# Minibinder design against ribonuclease VapC

The target is ribonuclease VapC from Cyanophyceae.

Target sequence: MSKNYLLDTNIVSAILKKNEKINKKMEQVRRQGQSAFISGITYYEVKRGLLASNATRKLLDFNFFCRNYRVLPVLNEIEVLEKASEIHADVKRQGRLLEDADILIAATAIAQGIIIVSHDLDMQRVTGITIEDWLES

Starting binder sequence: NEEEEEKEEKDEELVEEDEEIVQEFLQYFLEDKTLTIEEFKLMLQELIDVIEYQLNKNEVNPKKKEEFMKYVYEESEKYLKEFEKLKAQ

A model of the two together, with the target as the first chain:
């Protein structure tokens, strides 16, 4: 069965830094006919950092990455916002802290039924999440 | 003075780095057989926009910026024509 992945911001940053482990995993995903996406939140987080620096090559690499890997909508998708609201309420009830960006990324993955790729262990505790850590050895 | 010489050297280094980047990305676009001509044009425009943004952000000497942007535009046109020839085959 073909897997679909949502790459979080740290994973995309590793791709732009030419991380060998992540690049090999991305090649495996492509060869196996699997798909990788990013959320609009990750797009924003990466783009704002690149525009604030003199990282011309990384900015171009990211722009062209986004032509090859679909950017999933977040804020104009009511299902994502409903899921994010549920996650926020659940996390608050448990007395935990999870930033809005992480909640929205998690909500995107859950609403779309896709695997989030993240090194962030706080993500692992979100109800309904399926997660892989491609930076773990 | 030393400050003006340092700025000129910094501008020259940036433009030299950007020239290498431009050539590398134009070659990547040309070799990508999955692109349509319309997509190729969009990628050229994106390259042009990113280079101009970075030159403006670094306040590169206006004459040097104008010369370099002319180079970028001319190279983009050359690569577009080559891409169109490859697609016609």
């Amino acid at each position: 069965m073909s897997k679909n992945y949502l790459l979080d911001t740290n994973i995309v940053s590793a791709i732009l830094k030419k991380n060998e482990k992540i690049n090999k995993k991305m090649e495996q995903v492509r060869r196996q006919g699997q798909s990788a996406f990013i959320s609009g939140i990750t797009y924003y987080e990466v783009k704002r950092g690149l525009l604030a620096s003199n990282a011309t090559r990384k900015l171009l690499d990211f722009n062209f990455f986004c032509r090859n890997y679909r950017v999933l909508p977040v804020l104009n998708e009511i299902e994502v916002l409903e899921k994010a609201s549920e996650i926020h309420a659940d996390v608050k009830r448990q007395g935990r802290l999870l930033e809005d960006a992480d909640i929205l990324i998690a909500a995107t993955a859950i609403a779309q039924g896709i695997i989030i790729v993240s090194h962030d262990l706080d993500m692992q505790r979100v109800t309904g999440i399926t997660i892989e850590d491609w930076l773990e050895s | 003075n030393e400050e003006e010489e340092e700025k000129e050297e910094k501008d020259e280094e940036l433009v030299e780095e950007d020239e290498e980047i431009v050539q590398e990305f134009l070659q990547y676009f040309l070799e990508d057989k999955t692109l349509t001509i319309e997509e190729f044009k969009l990628m050229l425009q994106e390259l042009i926009d990113v280079i101009e943004y970075q030159l403006n952000k670094n306040e590169v000497n206006p004459k040097k910026k104008e010369e370099f942007m002319k180079y970028v535009y001319e190279e983009s046109e050359k690569y577009l024509k080559e891409f169109e020839k490859l697609k016609a085959q």

All structures and outcomes here come from a structure prediction model rather than from measurement, so real binding may differ.

## 1. F25Y

F25Y, in the binder's first helix, makes predicted binding stronger than in the starting design. The original phenylalanine lies against target L60 and F64. Tyrosine keeps both contacts and adds a hydrogen bond to target D61. The gain plausibly comes from retaining an aromatic ring while offering a hydroxyl to the polar edge of this hydrophobic patch. This variant becomes the incumbent, the best design so far and the basis for further mutation.

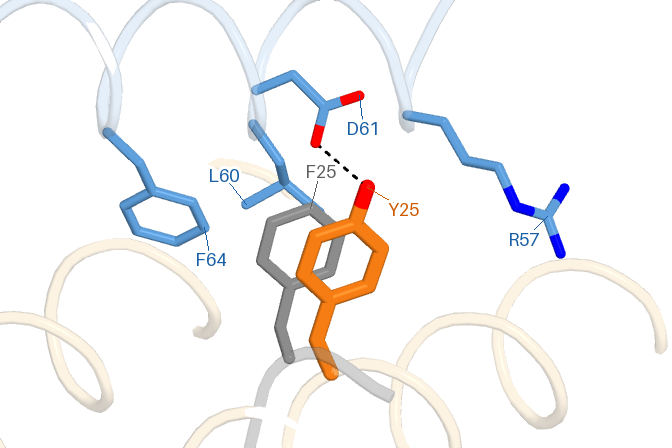
F25Y with the old side chain in gray, the new one in orange, and target R57, L60, D61 and F64 in blue. Here and below, any dashes link polar atoms that lie close in one sampled model; some don't hold up in repeat predictions, and the text doesn't count them.

## 2. F29L and E46D

With F29L in helix 1 and E46D in helix 2, predicted binding is stronger. Leucine keeps position 29 against target F64. The shorter aspartate still hydrogen-bonds to target N63 but no longer reaches F64. Binder Y28 and L35 now meet F64, while Y25 loses both that contact and its bond to target D61. Smaller side chains may let the binder settle differently around F64, though neither mutation can be credited alone. Both join F25Y in the incumbent.

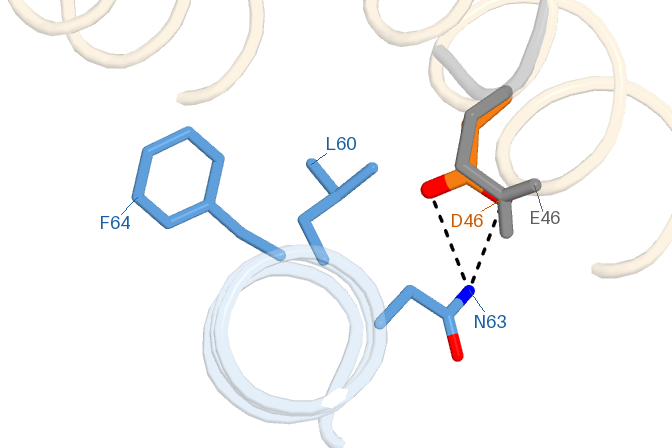
E46D beside target L60, N63 and F64.

## 3. I21R

Predicted binding is far weaker with I21R in helix 1. The isoleucine rests against target T56 and R57, whereas the arginine variant cannot be placed reliably on the target. A likely cause is that a compact hydrophobic contact gives way to a long, positive side chain next to the equally positive R57. The incumbent keeps I21.

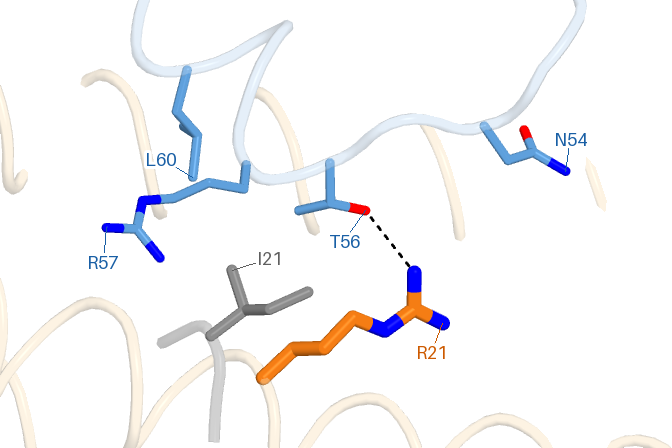
I21R with target N54, T56, R57 and L60.

## 4. Y25I

Y25I, in helix 1, leaves predicted binding much weaker and is dropped. Isoleucine preserves the tyrosine's contacts with target R57 and L60 and even reaches F64, although binder L35 loses touch with F64. These changes hardly explain so large a drop. A flat aromatic ring may fit this surface in a way that a branched aliphatic side chain cannot.

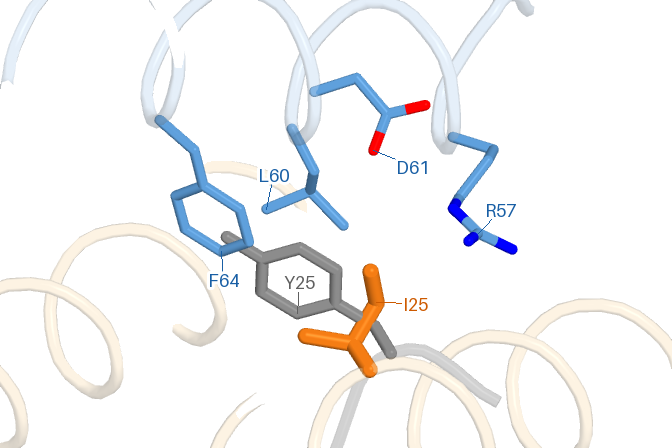
Y25I near target R57, L60, D61 and F64.

## 5. L42I and D46E

The helix 2 pair L42I and D46E gives weaker predicted binding, so the incumbent stays. Binder L42 lies against target R67, which isoleucine only grazes. Glutamate at 46 loses the aspartate's hydrogen bond to target N63 and only brushes N63 and L60. Both mutations preserve chemical character, suggesting that branching or length matters, but their effects cannot be separated here.

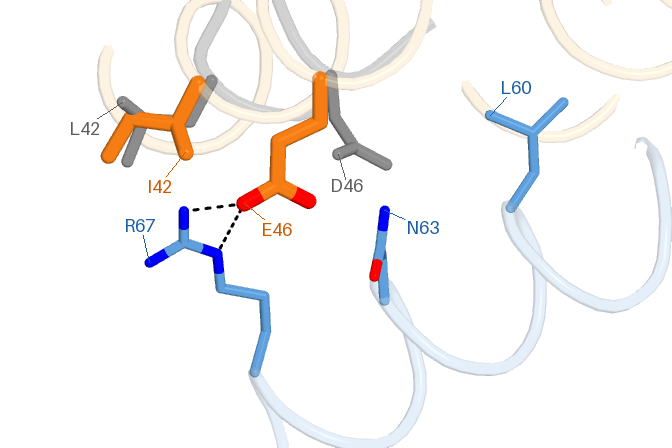
D46E and L42I with target L60, N63 and R67.

## 6. Y25D and V50W

Combining Y25D in helix 1 with V50W in helix 2 makes predicted binding far weaker. Aspartate trades the tyrosine's packing against target R57 and L60 for a salt bridge to R57. Valine touches target L59 and L60; tryptophan instead meets L51, T56 and L59 and hydrogen-bonds to T56.

The binder shifts, bringing its Y28 onto target R57 and D61, while its I21 leaves T56 and R57 and its E24 loses a salt bridge to R57. The new contacts apparently cannot make up for this, or for both mutated positions leaving L60. Neither mutation is kept.

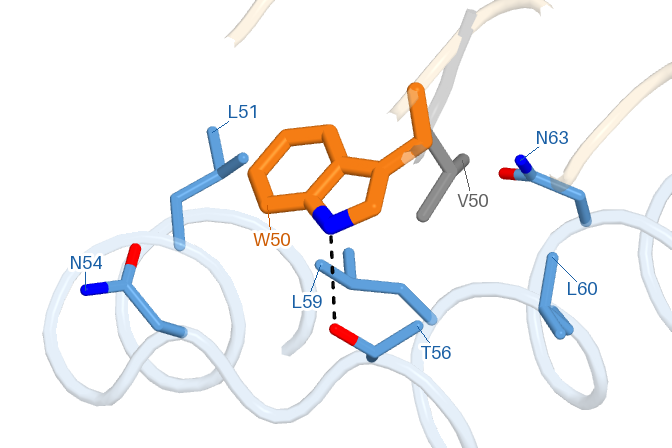
V50W among target L51, N54, T56, L59, L60 and N63.

## 7. Y25S and N58E

Y25S in helix 1 and N58E in helix 2 together yield much weaker predicted binding and are discarded. Serine only skims the surface that tyrosine covers, and glutamate loses the asparagine's hydrogen bond to target N54 without finding a lasting partner. Binder Y28 gains hydrogen bonds to target K18 and D61, but Y28 and L29 both leave target F64, and I21 leaves target R57. Lost packing along helix 1 is a plausible contributor.

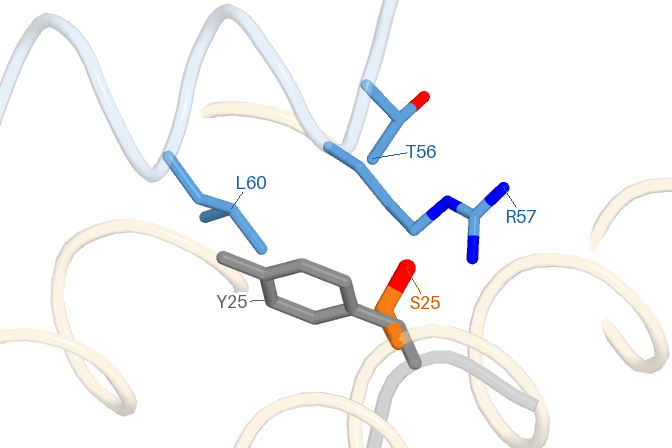
Y25S near target T56, R57 and L60, with the old binder overlaid on the new pose.

## 8. L47I

With L47I in helix 2, predicted binding is weaker, and leucine stays. Either isomer contacts target L60. Binder D18 gains a hydrogen bond to target T56 and binder V50 also reaches T56, while binder L35 comes away from target F64. Branching closer to the backbone may alter how the helices sit, though the contacts give no clear cause.

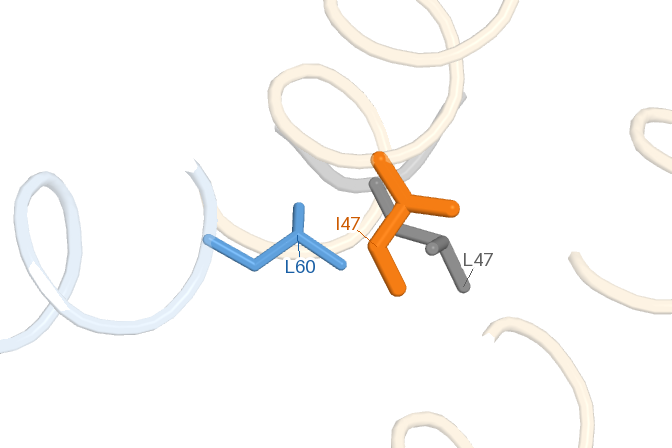
L47I next to target L60.

## 9. L47F

L47F, at the same helix 2 position, makes predicted binding far weaker. Where leucine sits against target L60, phenylalanine leaves the model without a dependable arrangement of the complex. The ring is probably too bulky for the space. Taken with L47I, this suggests that shape matters at 47 as well as hydrophobicity. The incumbent is unchanged.

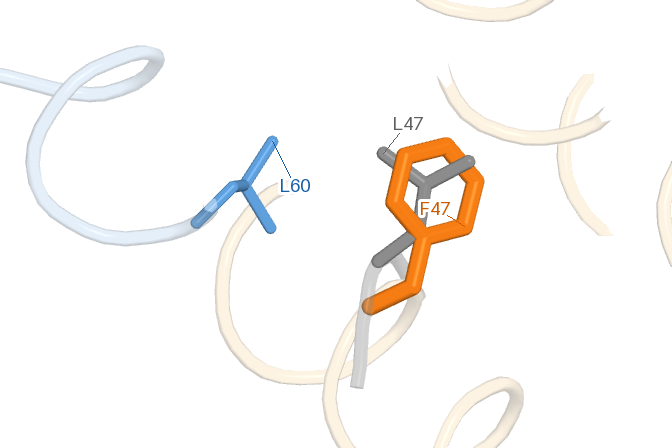
L47F with target L60.

## 10. D32E and D46E

Predicted binding becomes weaker when the loop mutation D32E accompanies D46E in helix 2. The longer side chain at 32 settles against target F64, which aspartate scarcely reaches. Glutamate at 46 still touches target N63 but loses the hydrogen bond, as in variant 5. That repetition hints that aspartate has the better length in this setting, although D46E is paired with another mutation both times. Neither change is adopted.

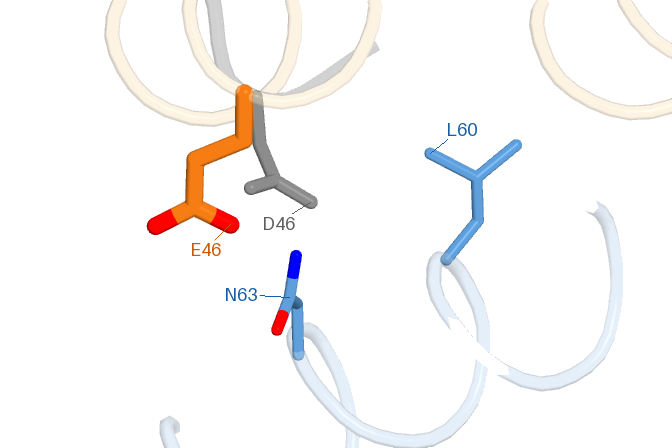
D46E beside target L60 and N63.

## 11. L42F

L42F in helix 2 leaves predicted binding about the same. The leucine's contact with target R67 disappears, and phenylalanine makes no persistent contact of its own. Meanwhile, binder E39 forms a salt bridge with R67. Either the packing at 42 contributes little or the charge pair compensates for it. With no clear gain, the incumbent retains L42.

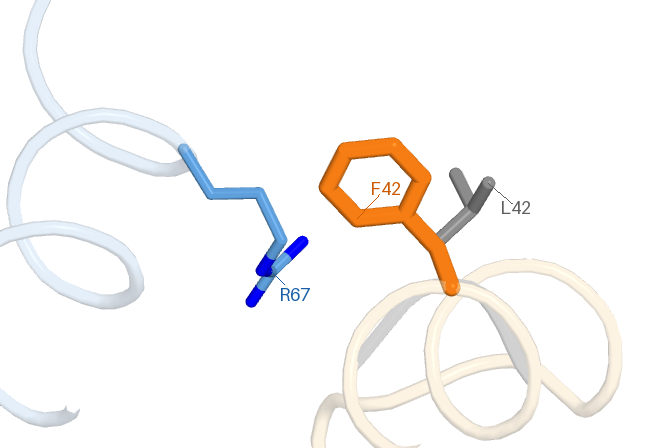
L42F with target R67.

## 12. L29Y and L47P

For L29Y in helix 1 with L47P in helix 2, predicted binding is much weaker, and both are set aside. Position 29 still touches target F64, and position 47 target L60. Binder D18 gains contact with target T56, and the backbone of binder L42 hydrogen-bonds to target R67. However, binder Y28 leaves F64, M43 leaves R67, and D46 loses its bond to target N63. Proline lacks the backbone NH that a helix relies on, so distortion of helix 2 is a reasonable guess, though the larger residue at 29 may contribute.

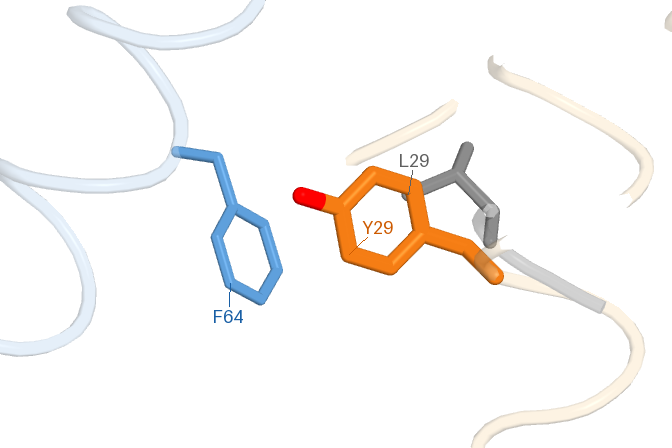
L29Y next to target F64.

## 13. L29G and D46N

Pairing L29G in helix 1 with D46N in helix 2 results in far weaker predicted binding. Glycine has no side chain to replace leucine against target F64; binder Y28 also leaves F64, and M43 leaves target R67. Asparagine keeps the aspartate's contacts with target N63 and adds a hydrogen bond to the backbone of target L60. This points toward lost packing or a more flexible helix 1, without excluding a cost from removing the charge at 46. The incumbent stands.

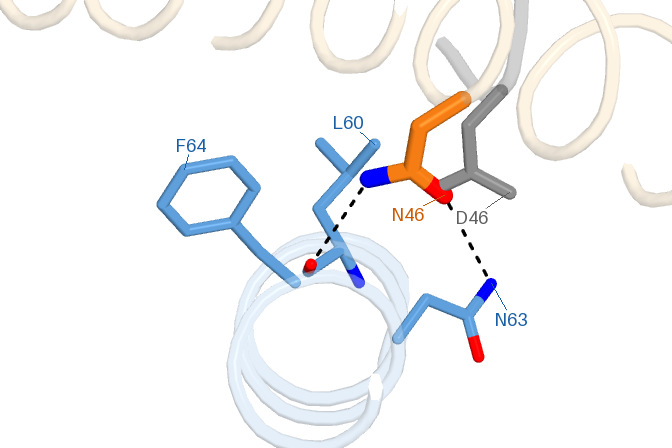
D46N near target L60, N63 and F64.

## 14. L42A and M43F

L42A and M43F, neighbours in helix 2, produce essentially no change in predicted binding and are not carried forward. Alanine gives up the leucine's contact with target R67, while phenylalanine takes over the methionine's packing against target F64 and R67. Binder E39 again forms a salt bridge with R67. As in variant 11, this end of the interface seems to accept more than one arrangement.

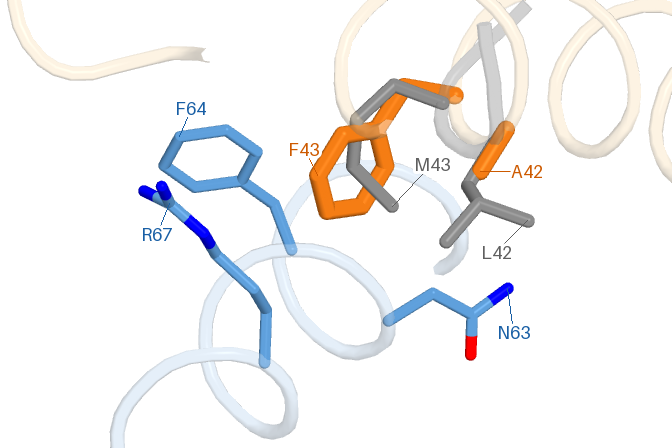
M43F and L42A with target N63, F64 and R67.

## 15. D46V and N58D

With D46V and N58D, both in helix 2, predicted binding is far weaker. In the incumbent, these positions hydrogen-bond to target N63 and N54 respectively. The variant has no trustworthy modelled complex, so any explanation rests on chemistry: the valine side chain cannot hydrogen-bond, and aspartate replaces the asparagine's donor group with a negative charge. Either could matter, and neither is kept.

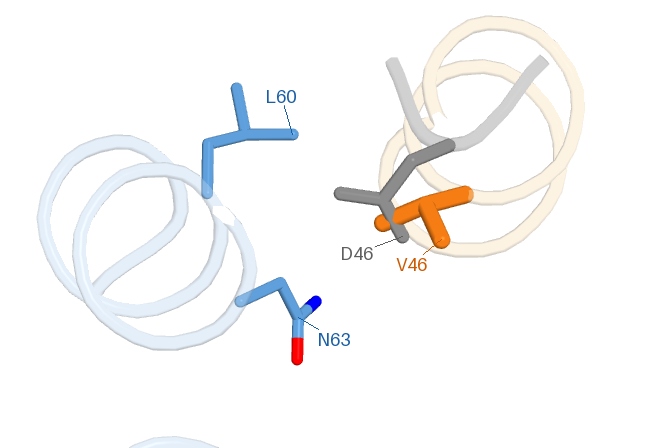
D46V with target L60 and N63.

## 16. Y28F and Y53F

Y28F in helix 1 and Y53F in helix 2 leave predicted binding roughly level with the incumbent, which stays. The rings still lie against target F64 and L51 respectively, but the hydrogen bond from position 53 to the L51 backbone is gone. Target R67 loses binder M43 while gaining contact with binder L35 and a salt bridge with E39. The hydroxyls appear dispensable, unless the rearrangement around R67 masks a cost.

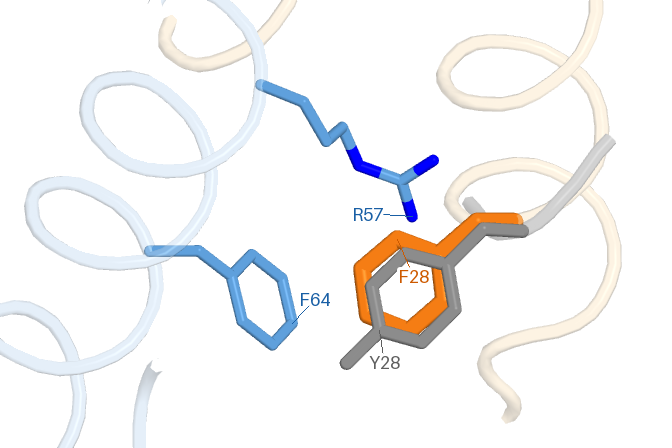
Y28F near target R57 and F64.

## 17. I51T and N58T

The helix 2 mutations I51T and N58T make predicted binding much weaker and are not retained. Position 51 only grazes target T56 with either side chain, while threonine at 58 loses the hydrogen bond to target N54. Binder V50 and Q54 now pack against T56, but binder I21 leaves it, and E24 loses its salt bridge to target R57. Binder N58 may help hold this end in place, although a polar residue at 51 could also disturb the binder's own packing.

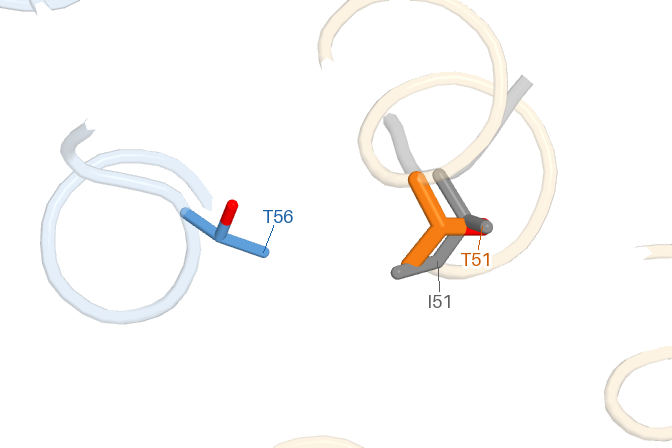
I51T beside target T56.

## 18. L42M and V50S

Predicted binding is far weaker with L42M and V50S in helix 2, so the incumbent remains. The original leucine touches target R67 and the valine target L59 and L60; the variant's placement is too uncertain to assign contacts. Because position 42 tolerates phenylalanine, and alanine alongside M43F, the likelier cause is a small polar serine facing the two target leucines. No variant tests V50S alone.

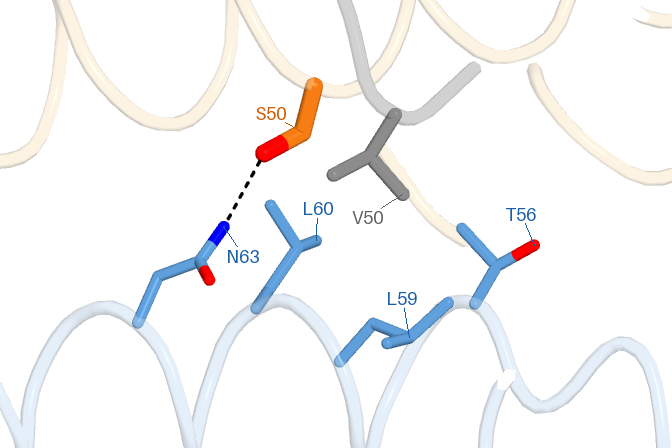
V50S with target T56, L59 and L60.

## The best design and what the target wants

The best design is variant 2, which carries F25Y, F29L and E46D. Its predicted binding is far stronger than that of the starting design, and its interface is modelled with confidence.

Final binder sequence: NEEEEEKEEKDEELVEEDEEIVQEYLQYLLEDKTLTIEEFKLMLQDLIDVIEYQLNKNEVNPKKKEEFMKYVYEESEKYLKEFEKLKAQ

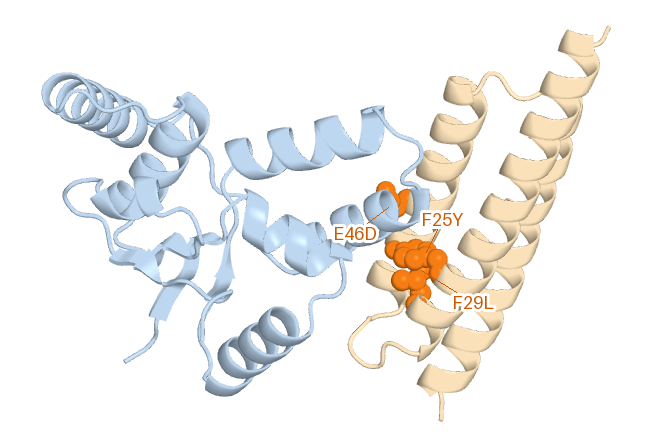
The final complex, with the target in pale blue, the binder in pale orange, and the side chains changed by F25Y, F29L and E46D as orange spheres.

The predictions favor a binder whose two helices cover the hydrophobic patch of target L59, L60 and F64. Binder Y25, L47 and V50 gather around L60, while binder Y28, L29, L35 and M43 surround F64. Single mutations give the clearest preferences: tyrosine over phenylalanine or isoleucine at 25, leucine over isoleucine or phenylalanine at 47, and isoleucine over arginine at 21, facing target T56 and R57. Paired mutations suggest leucine at 29 and a compact hydrophobic residue at 50.

Around this patch, the favored design places polar side chains of suitable reach: binder D46 at target N63, binder N58 at target N54, and binder E24 at target R57. Binder Q54 hydrogen-bonds to target T56, and binder K57 to target N54 and the backbone of L51 and S53. The preferences at 46 and 58 come only from paired mutations, and positions 24, 54 and 57 are untested. There is more freedom at binder position 42, and phenylalanine is tolerated at 28, 43 and 53 in the combinations tried.

The predictions argue against a positive charge at 21, non-aromatic residues at 25 and a changed shape at 47. With less certainty, they also disfavor bulky or polar residues at 50, and glycine or proline within the contacting helices. New hydrogen bonds or salt bridges are no assurance of stronger predicted binding when packing around target L60 and F64 is lost along the way.